# Mutating a nanobody against a Deinococcus TlpA family protein

The target was a TlpA family protein disulfide reductase from Deinococcus.

Target sequence: MTHFFKITVLMALSLLGSAQAQCCAPSPEVRATSAAPNTAGALNTRVQLTYGKTLTLNAYRGQPLVLAVFSTTCPSCITELKVLAQAQRAGVKVLLVSSQDTLPELTRFMQKQRLPFPVGRVPPEFVAGLNILMYPTVLVLDASGRVQERVQGALSAARLRTMLQAAR

Starting nanobody, numbered sequentially rather than by an antibody scheme: QVQLVESGGGLVQPGGSLRLSCAASGSIFVFDLMGWYRQAPGEQRESVASMDSNGDTNYADSVKGRFTISRDNAKNTVALQMNSLKPEDTAVYYCHAADLRDLTLNQYWGQGTQVTVSS

This is the structural model for those sequences.
Amino acid sequence: MTHFFKITVLMALSLLGSAQAQCCAPSPEVRATSAAPNTAGALNTRVQLTYGKTLTLNAYRGQPLVLAVFSTTCPSCITELKVLAQAQRAGVKVLLVSSQDTLPELTRFMQKQRLPFPVGRVPPEFVAGLNILMYPTVLVLDASGRVQERVQGALSAARLRTMLQAAR
Amino acid sequence: QVQLVESGGGLVQPGGSLRLSCAASGSIFVFDLMGWYRQAPGEQRESVASMDSNGDTNYADSVKGRFTISRDNAKNTVALQMNSLKPEDTAVYYCHAADLRDLTLNQYWGQGTQVTVSS
Repeated sequence: MTHFFKITVLMALSLLGSAQAQCCAPSPEVRATSAAPNTAGALNTRVQLTYGKTLTLNAYRGQPLVLAVFSTTCPSCITELKVLAQAQRAGVKVLLVSSQDTLPELTRFMQKQRLPFPVGRVPPEFVAGLNILMYPTVLVLDASGRVQERVQGALSAARLRTMLQAAR
Repeated sequence: QVQLVESGGGLVQPGGSLRLSCAASGSIFVFDLMGWYRQAPGEQRESVASMDSNGDTNYADSVKGRFTISRDNAKNTVALQMNSLKPEDTAVYYCHAADLRDLTLNQYWGQGTQVTVSS
């Protein structure tokens, strides 16, 4: 009786401890991904968009891009992602990417939150190579594809306007 | 100009069926996504069902097994077969379409059709 009880308690505690999702941080699977820092290589990243399309970030060359890295499991992302509508209304391209959500999950999330942006999946190496430690992370890329500004976490409309000016 | 026109709404008893249809005009391309949203009074518009141009579907949990979405890409039409209707399905149903052109997501909405499920 006592030996079985101890084994059961240890197994239950182990399972409970492993069930935690990192709501606003990369998942354990993404964090375990090894990659050298590589902001220059980010343009070669394949983005598997919702709606059955695929592109590389190189498609955005020739104009500024606001790139938001997020997860559907992070409630704080919603506020920051909605700020990005100001960039889109100003004619700046916006793309949302996730390395840990499925395409159906992304589709449902974008529809529920009424977010007007294209969205896709990127490999975990993208998140690791950019050293992204928190969601949302917003990058502003210039027309050559260089990262000019980077914010992890909270983003205000005023801050976004400053970031967009720096990428000109 | 892209226009989406719904048809097939109406009044039905609980347990009944309706088929919604939506036709697109003014487009020469196949939409990347077509689907249905609904909005009940005092609620936010919610996704009901969607299908991309490859035939992959999404359904709200509340309608799985009861509703079936279908598309005809050549005609740019989408339909929603609604079976085993419940009073909770009462809403205005909107046709929705989306495409990704010039790296921009474009969305289109119909005017809506009323579905009423009343005992």

All structures and binding effects here came from computation, not experiment.

## 1. N54→D, T104→R, L105→R

In the starting nanobody, the first reference, CDR2 residue N54 grazed target G52. In CDR3, T104 hydrogen-bonded to target K93 and L105 lay against target Y51. Together, the mutations were predicted to impair binding severely. No reliable pose emerged, possibly because arginine at 104 put a positive charge beside that lysine.

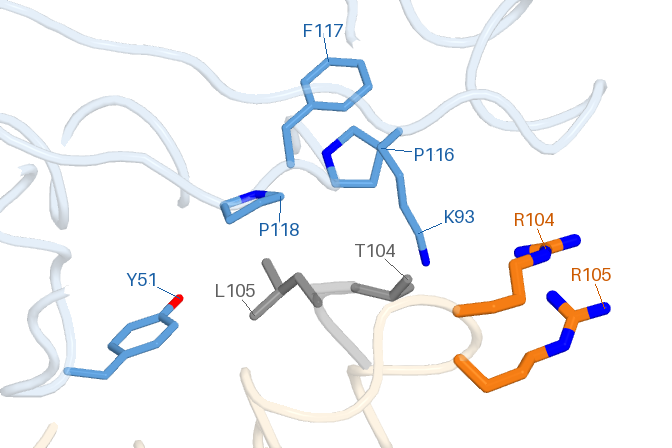
L105→R and T104→R (old side chains gray, new orange) overlaid on the reference pose near target Y51, K93 and P116–P118 (blue). Throughout, dashed lines are the polar contacts of just the one model drawn; the text follows the consensus of the predictions, so the two can differ.

## 2. L100→F, L103→N, Q107→L

Within CDR3, L100 contacted target K53 and P118, L103 contacted target L55, Y60 and K93, and Q107 brushed target P116. This design was a much poorer predicted binder, with no dependable placement. Polar asparagine may have suited the largely hydrophobic patch badly, though it was not tested alone.

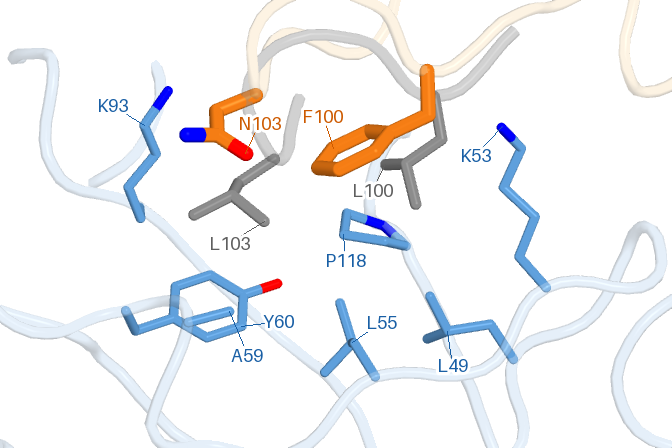
L103→N and L100→F on the reference pose, with target K53, L55, Y60 and P118.

## 3. L100→V

Here only L100, the leucine against target K53 and P118, changed. Valine was predicted to be strongly deleterious, and the complex could not be modelled with confidence. One carbon shorter, it perhaps failed to reach the surface that leucine covered.

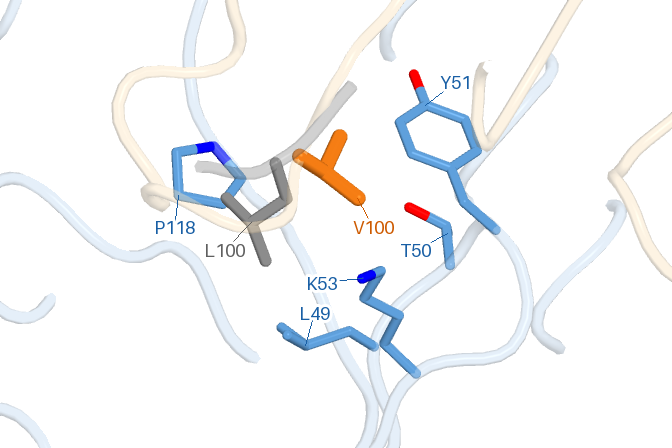
L100→V on the reference pose, near target L49, K53 and P118.

## 4. L33→D, D52→I, N54→V

L33 in CDR1 and D52 in CDR2 both rested on target Y51, while N54 skimmed target G52. Predicted binding diminished sharply, leaving no trustworthy pose. Changing two of the tyrosine's neighbors at once may have disrupted its seat.

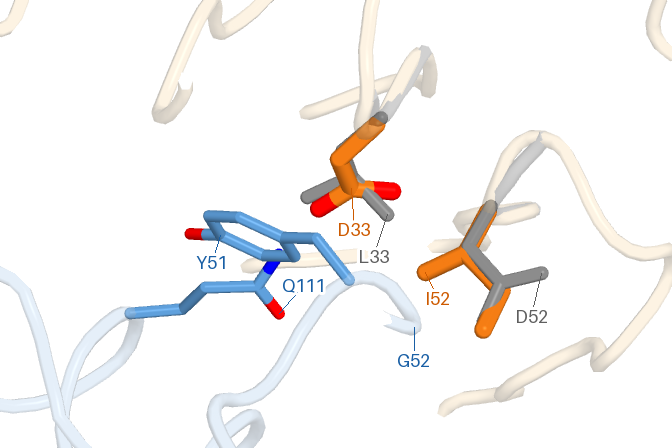
D52→I and L33→D on the reference pose, beside target Y51, G52 and Q111.

## 5. S50→E, D102→H, L105→I

S50 in CDR2 lightly touched target Q111, D102 in CDR3 made a backbone hydrogen bond to target K93, and L105 met target Y51. The combination was predicted to be highly deleterious. Without a credible pose, the contacts could not show why.

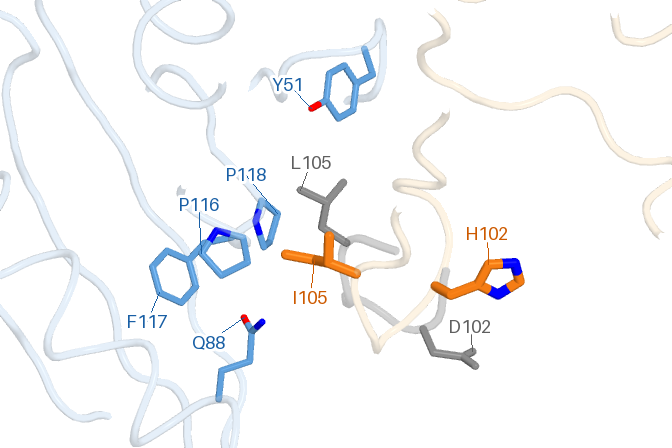
L105→I and D102→H on the reference pose, with target Y51, Q88 and P116–P118.

## 6. L103→Y, T104→I, L105→K

These consecutive CDR3 residues had packed against target L55, Y60 and K93 (L103), hydrogen-bonded to K93 (T104) and leaned on Y51 (L105). The result was a far poorer predicted binder with no settled pose. Losing the threonine hydroxyl and charging a hydrophobic position were both plausible costs.

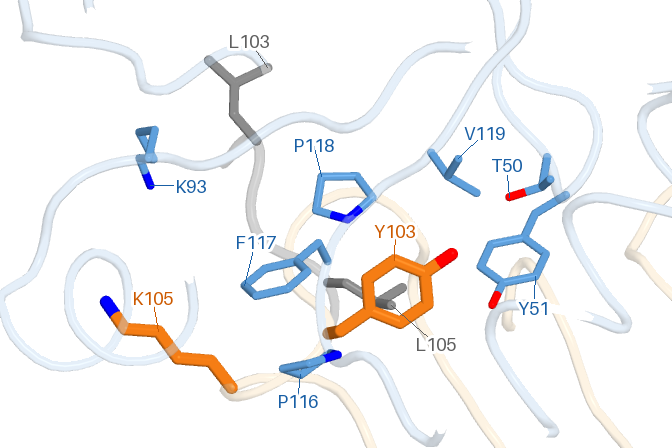
L103→Y and L105→K on the reference pose, near target Y51, K93 and P116–P118.

## 7. L33→N

L33 in CDR1 had sat against target Y51. Asparagine was predicted to improve binding, and this design became the reference. N33 kept the contact, and the nanobody's L100 now reached Y51 too. The compact amide may have let the ring settle closer to CDR3.

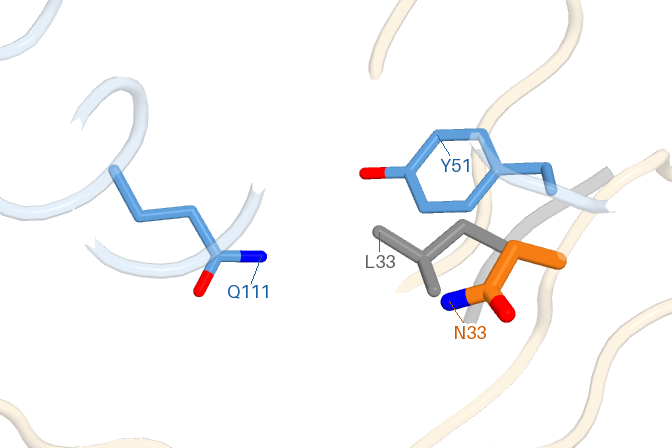
L33→N beside target Y51 and Q111.

## 8. D52→S, A98→F, L105→P

In the new reference, D52 and CDR3 residue A98 flanked target Y51, while L105 covered target P116, F117 and P118. The mutations were predicted to diminish binding greatly, and no convincing complex formed. Phenylalanine could have crowded the tyrosine, or proline could have distorted the loop.

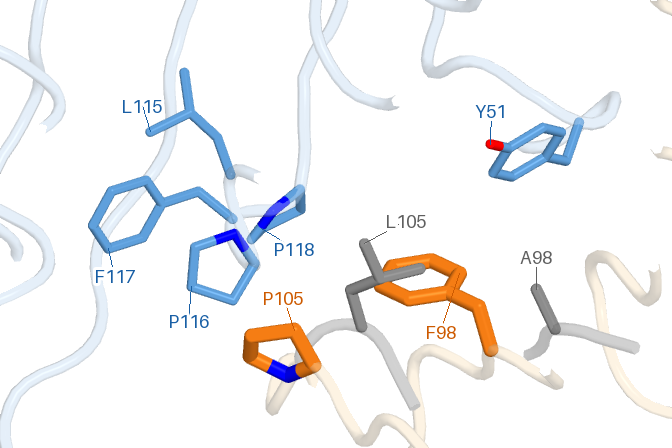
L105→P and A98→F with target Y51 and L115–P118.

## 9. N33→Q

This mutation lengthened N33, which contacted target Y51, by one methylene. It was predicted to be strongly deleterious. Q33 had no stable contact, and the nanobody shifted, losing D32's salt bridge to target K53 and Y37's packing on target Q111. New hydrogen bonds, from R45 to target Q111 and N106 to target Q88, evidently did not compensate. Since both side chains are amides, fit probably mattered more than polarity.

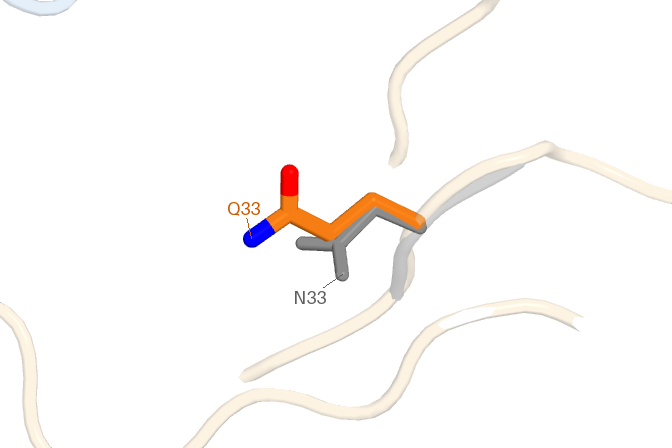
N33→Q with the previous binder overlaid on the new pose and no target residue near enough to draw.

## 10. D32→E, N33→H, D102→G

D32 in CDR1 had touched target Y51 and formed a salt bridge with target K53. N33 also touched Y51, and D102's backbone bonded to target K93. The set was predicted to be roughly neutral, so the reference stayed.

In a shifted pose, E32 retained the salt bridge and hydrogen-bonded to Y51, while H33 spread across target Y51, G52 and K53. G102 kept the backbone bond, which needs no side chain. Losses elsewhere, including D52's contact with target Y51, may have offset the gains.

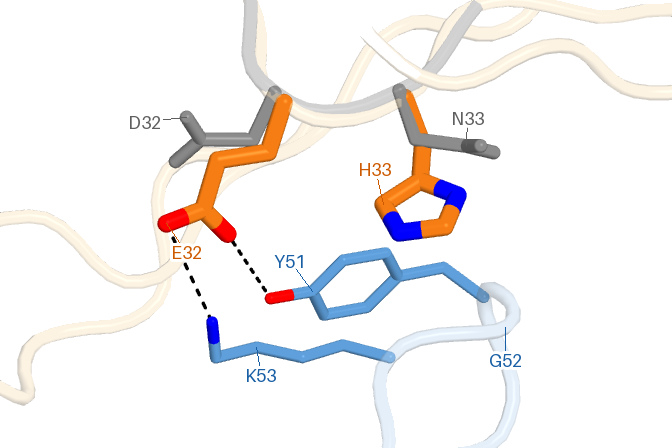
D32→E and N33→H near target Y51, G52 and K53, with the previous binder overlaid on the new pose.

## 11. D32→V, N58→I, A98→W

D32 had paired with target K53, N58 in CDR2 had grazed target P104, and A98 had abutted target Y51. This was a much poorer predicted binder, lacking a reliable pose. Valine could not form the salt bridge, and tryptophan may have been too large for alanine's place.

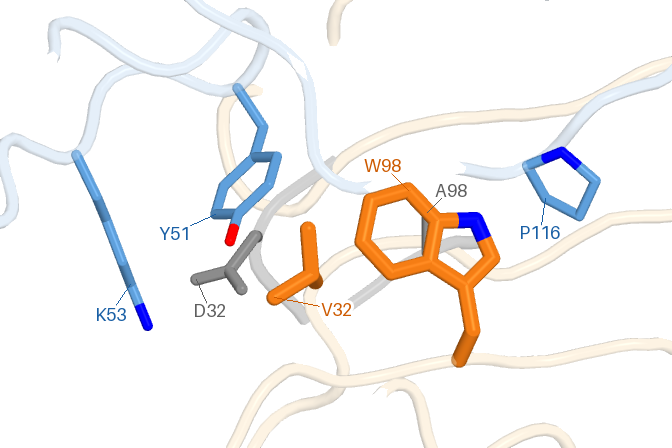
D32→V and A98→W with target Y51, K53 and P116.

## 12. D32→N

D32, which contacted target Y51 and paired with target K53, was replaced by its uncharged counterpart. That alone was predicted to impair binding heavily, and no dependable pose remained. Because the shape hardly changed, the missing negative charge was the likely cause.

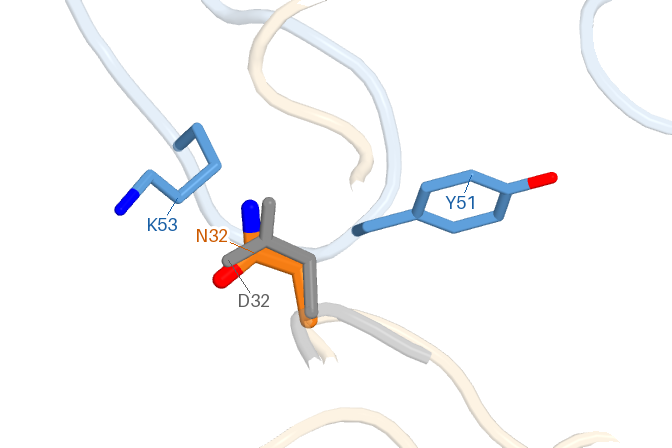
D32→N on the reference pose, beside target Y51 and K53.

## 13. N58→L, D99→I, L100→I

N58 had only skimmed target P104, D99 in CDR3 had no lasting contact, and L100 touched target L49, Y51, K53 and P118. The trio was predicted to boost binding greatly and was carried forward as the reference.

L58 packed on target T107 and R108 in a helix. I100 contacted target L49 and made a backbone hydrogen bond to target K53, while I99 stayed out of contact. Elsewhere, S47 and S50 engaged target Q111, and L105 reached target M110. A firmer hold on the helix was a plausible reason, but no mutation could be credited individually.

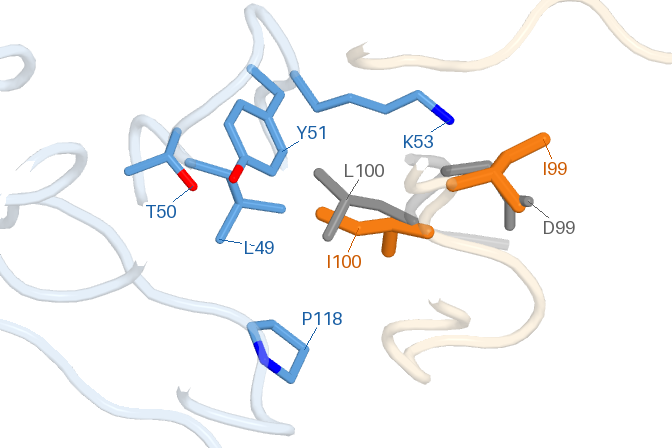
L100→I and D99→I near target L49, Y51, K53 and P118.

## 14. N33→Y, L58→F, L103→M

N33 had rested on target Y51, L58 on target T107 and R108, and L103 on target A59 and Y60. These replacements were predicted to be very deleterious. Y33 kept Y51 and hydrogen-bonded to target Q111, and M103 kept both partners. However, F58 held only R108, and L105 lost target M110, suggesting that the added bulk loosened the fit against the helix.

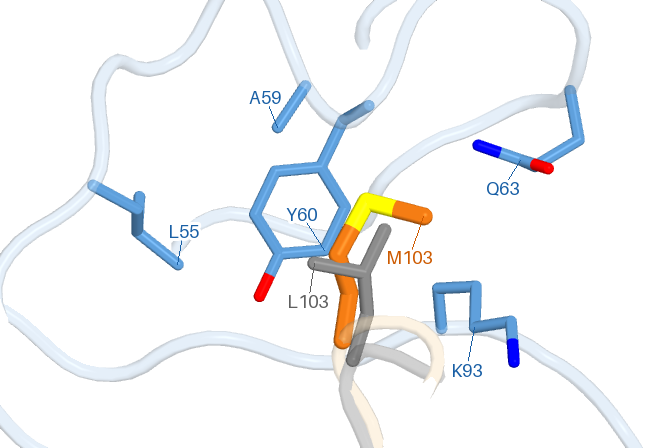
L103→M among target L55, A59, Y60, Q63 and K93.

## 15. V30→T, I99→E, R101→E

Neither V30 in CDR1 nor I99 and R101 in CDR3 had touched the target consistently. Predicted binding was essentially unchanged, and the reference was kept. The new side chains also stayed clear, which probably explained why even a charge reversal was tolerated. Nearby, I100 gained target P118, and L103 traded target A59 for L55 and L65.

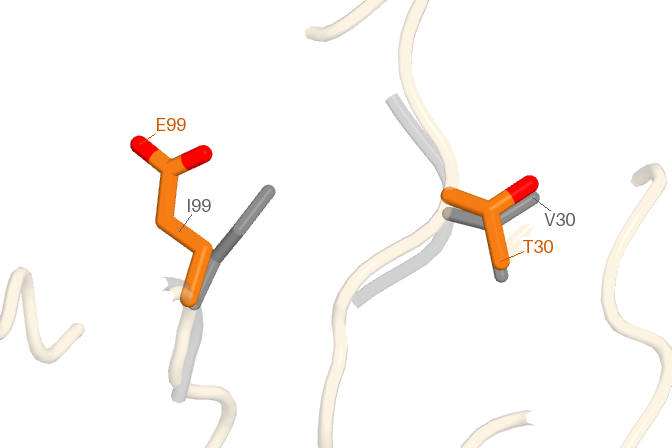
V30→T and I99→E, with no target residue close enough to draw.

## 16. T104→K

T104 had hydrogen-bonded to target K93. Lysine made a far poorer predicted binder that could not be placed reliably. It removed the hydroxyl and probably set two positive charges side by side, consistent with the earlier designs carrying isoleucine or arginine here.

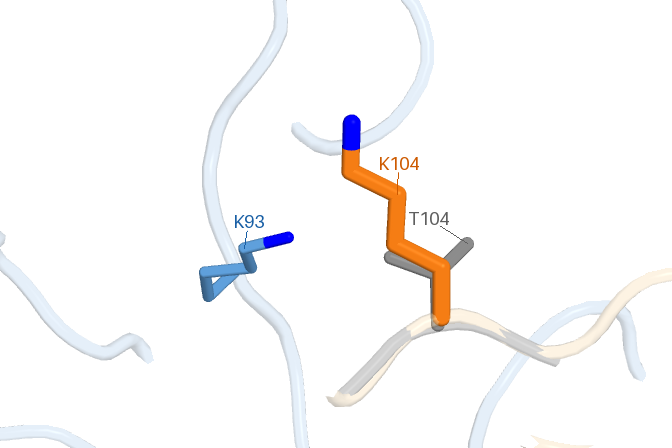
T104→K on the reference pose, next to target K93.

## 17. D32→E, D102→T, L103→I

D32 had supplied the salt bridge to target K53, D102 the backbone bond to target K93, and L103 the packing on target A59 and Y60. The mutations were predicted to impair binding substantially. I103 kept its partners and added K93, but E32 and T102 made only glancing contacts, and both polar links were lost. Glutamate had held the bridge in design 10, so its fit apparently depended on its surroundings.

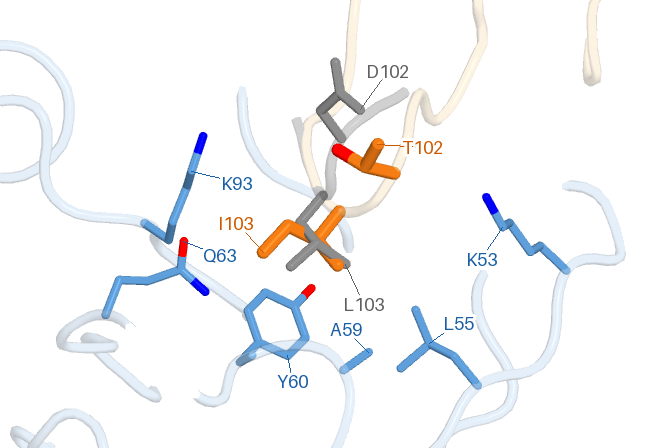
L103→I and D102→T near target K53, L55, A59, Y60 and K93.

## What this target wants from a binder

Design 13 was the best overall, carrying L33→N, N58→L, D99→I and L100→I. It was a far better predicted binder than the starting nanobody, with a confidently modelled interface.

Its sequence: QVQLVESGGGLVQPGGSLRLSCAASGSIFVFDNMGWYRQAPGEQRESVASMDSNGDTLYADSVKGRFTISRDNAKNTVALQMNSLKPEDTAVYYCHAAIIRDLTLNQYWGQGTQVTVSS

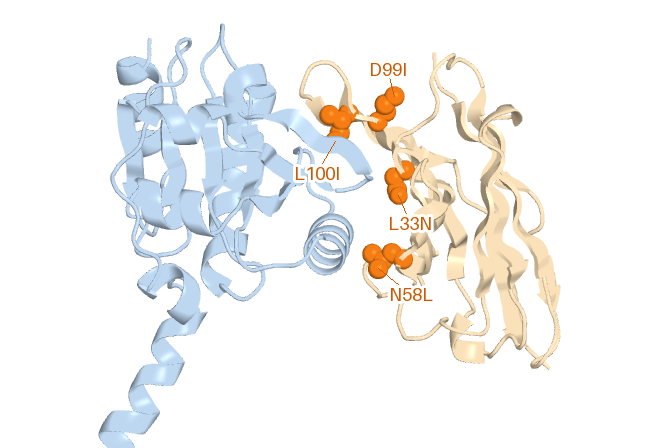
The whole final complex, target pale blue and binder pale orange, with side chains changed from the start as orange spheres.

The predictions favored a polar partner for each of two target lysines: aspartate at binder position 32 for K53, and threonine at 104 for K93. Position 102 also bonded to K93, but through its backbone. Around target Y51, they favored asparagine at 33, alongside the original D52 and A98.

Aliphatic side chains carried much of the remaining interface: L58 on target T107 and R108, I100 on target L49, L103 on target A59 and Y60, and L105 on target M110 and P116–P118. The binder's Y37, S47 and S50 surrounded target Q111, while positions 30, 99 and 101 appeared tolerant of change.

The clearest things to avoid, each predicted to be deleterious alone, were uncharged asparagine at 32, glutamine at 33, valine at 100 and lysine at 104. Aromatic residues at 58 or 98 and positive charges at 105 also fared badly, but were tested only alongside other mutations.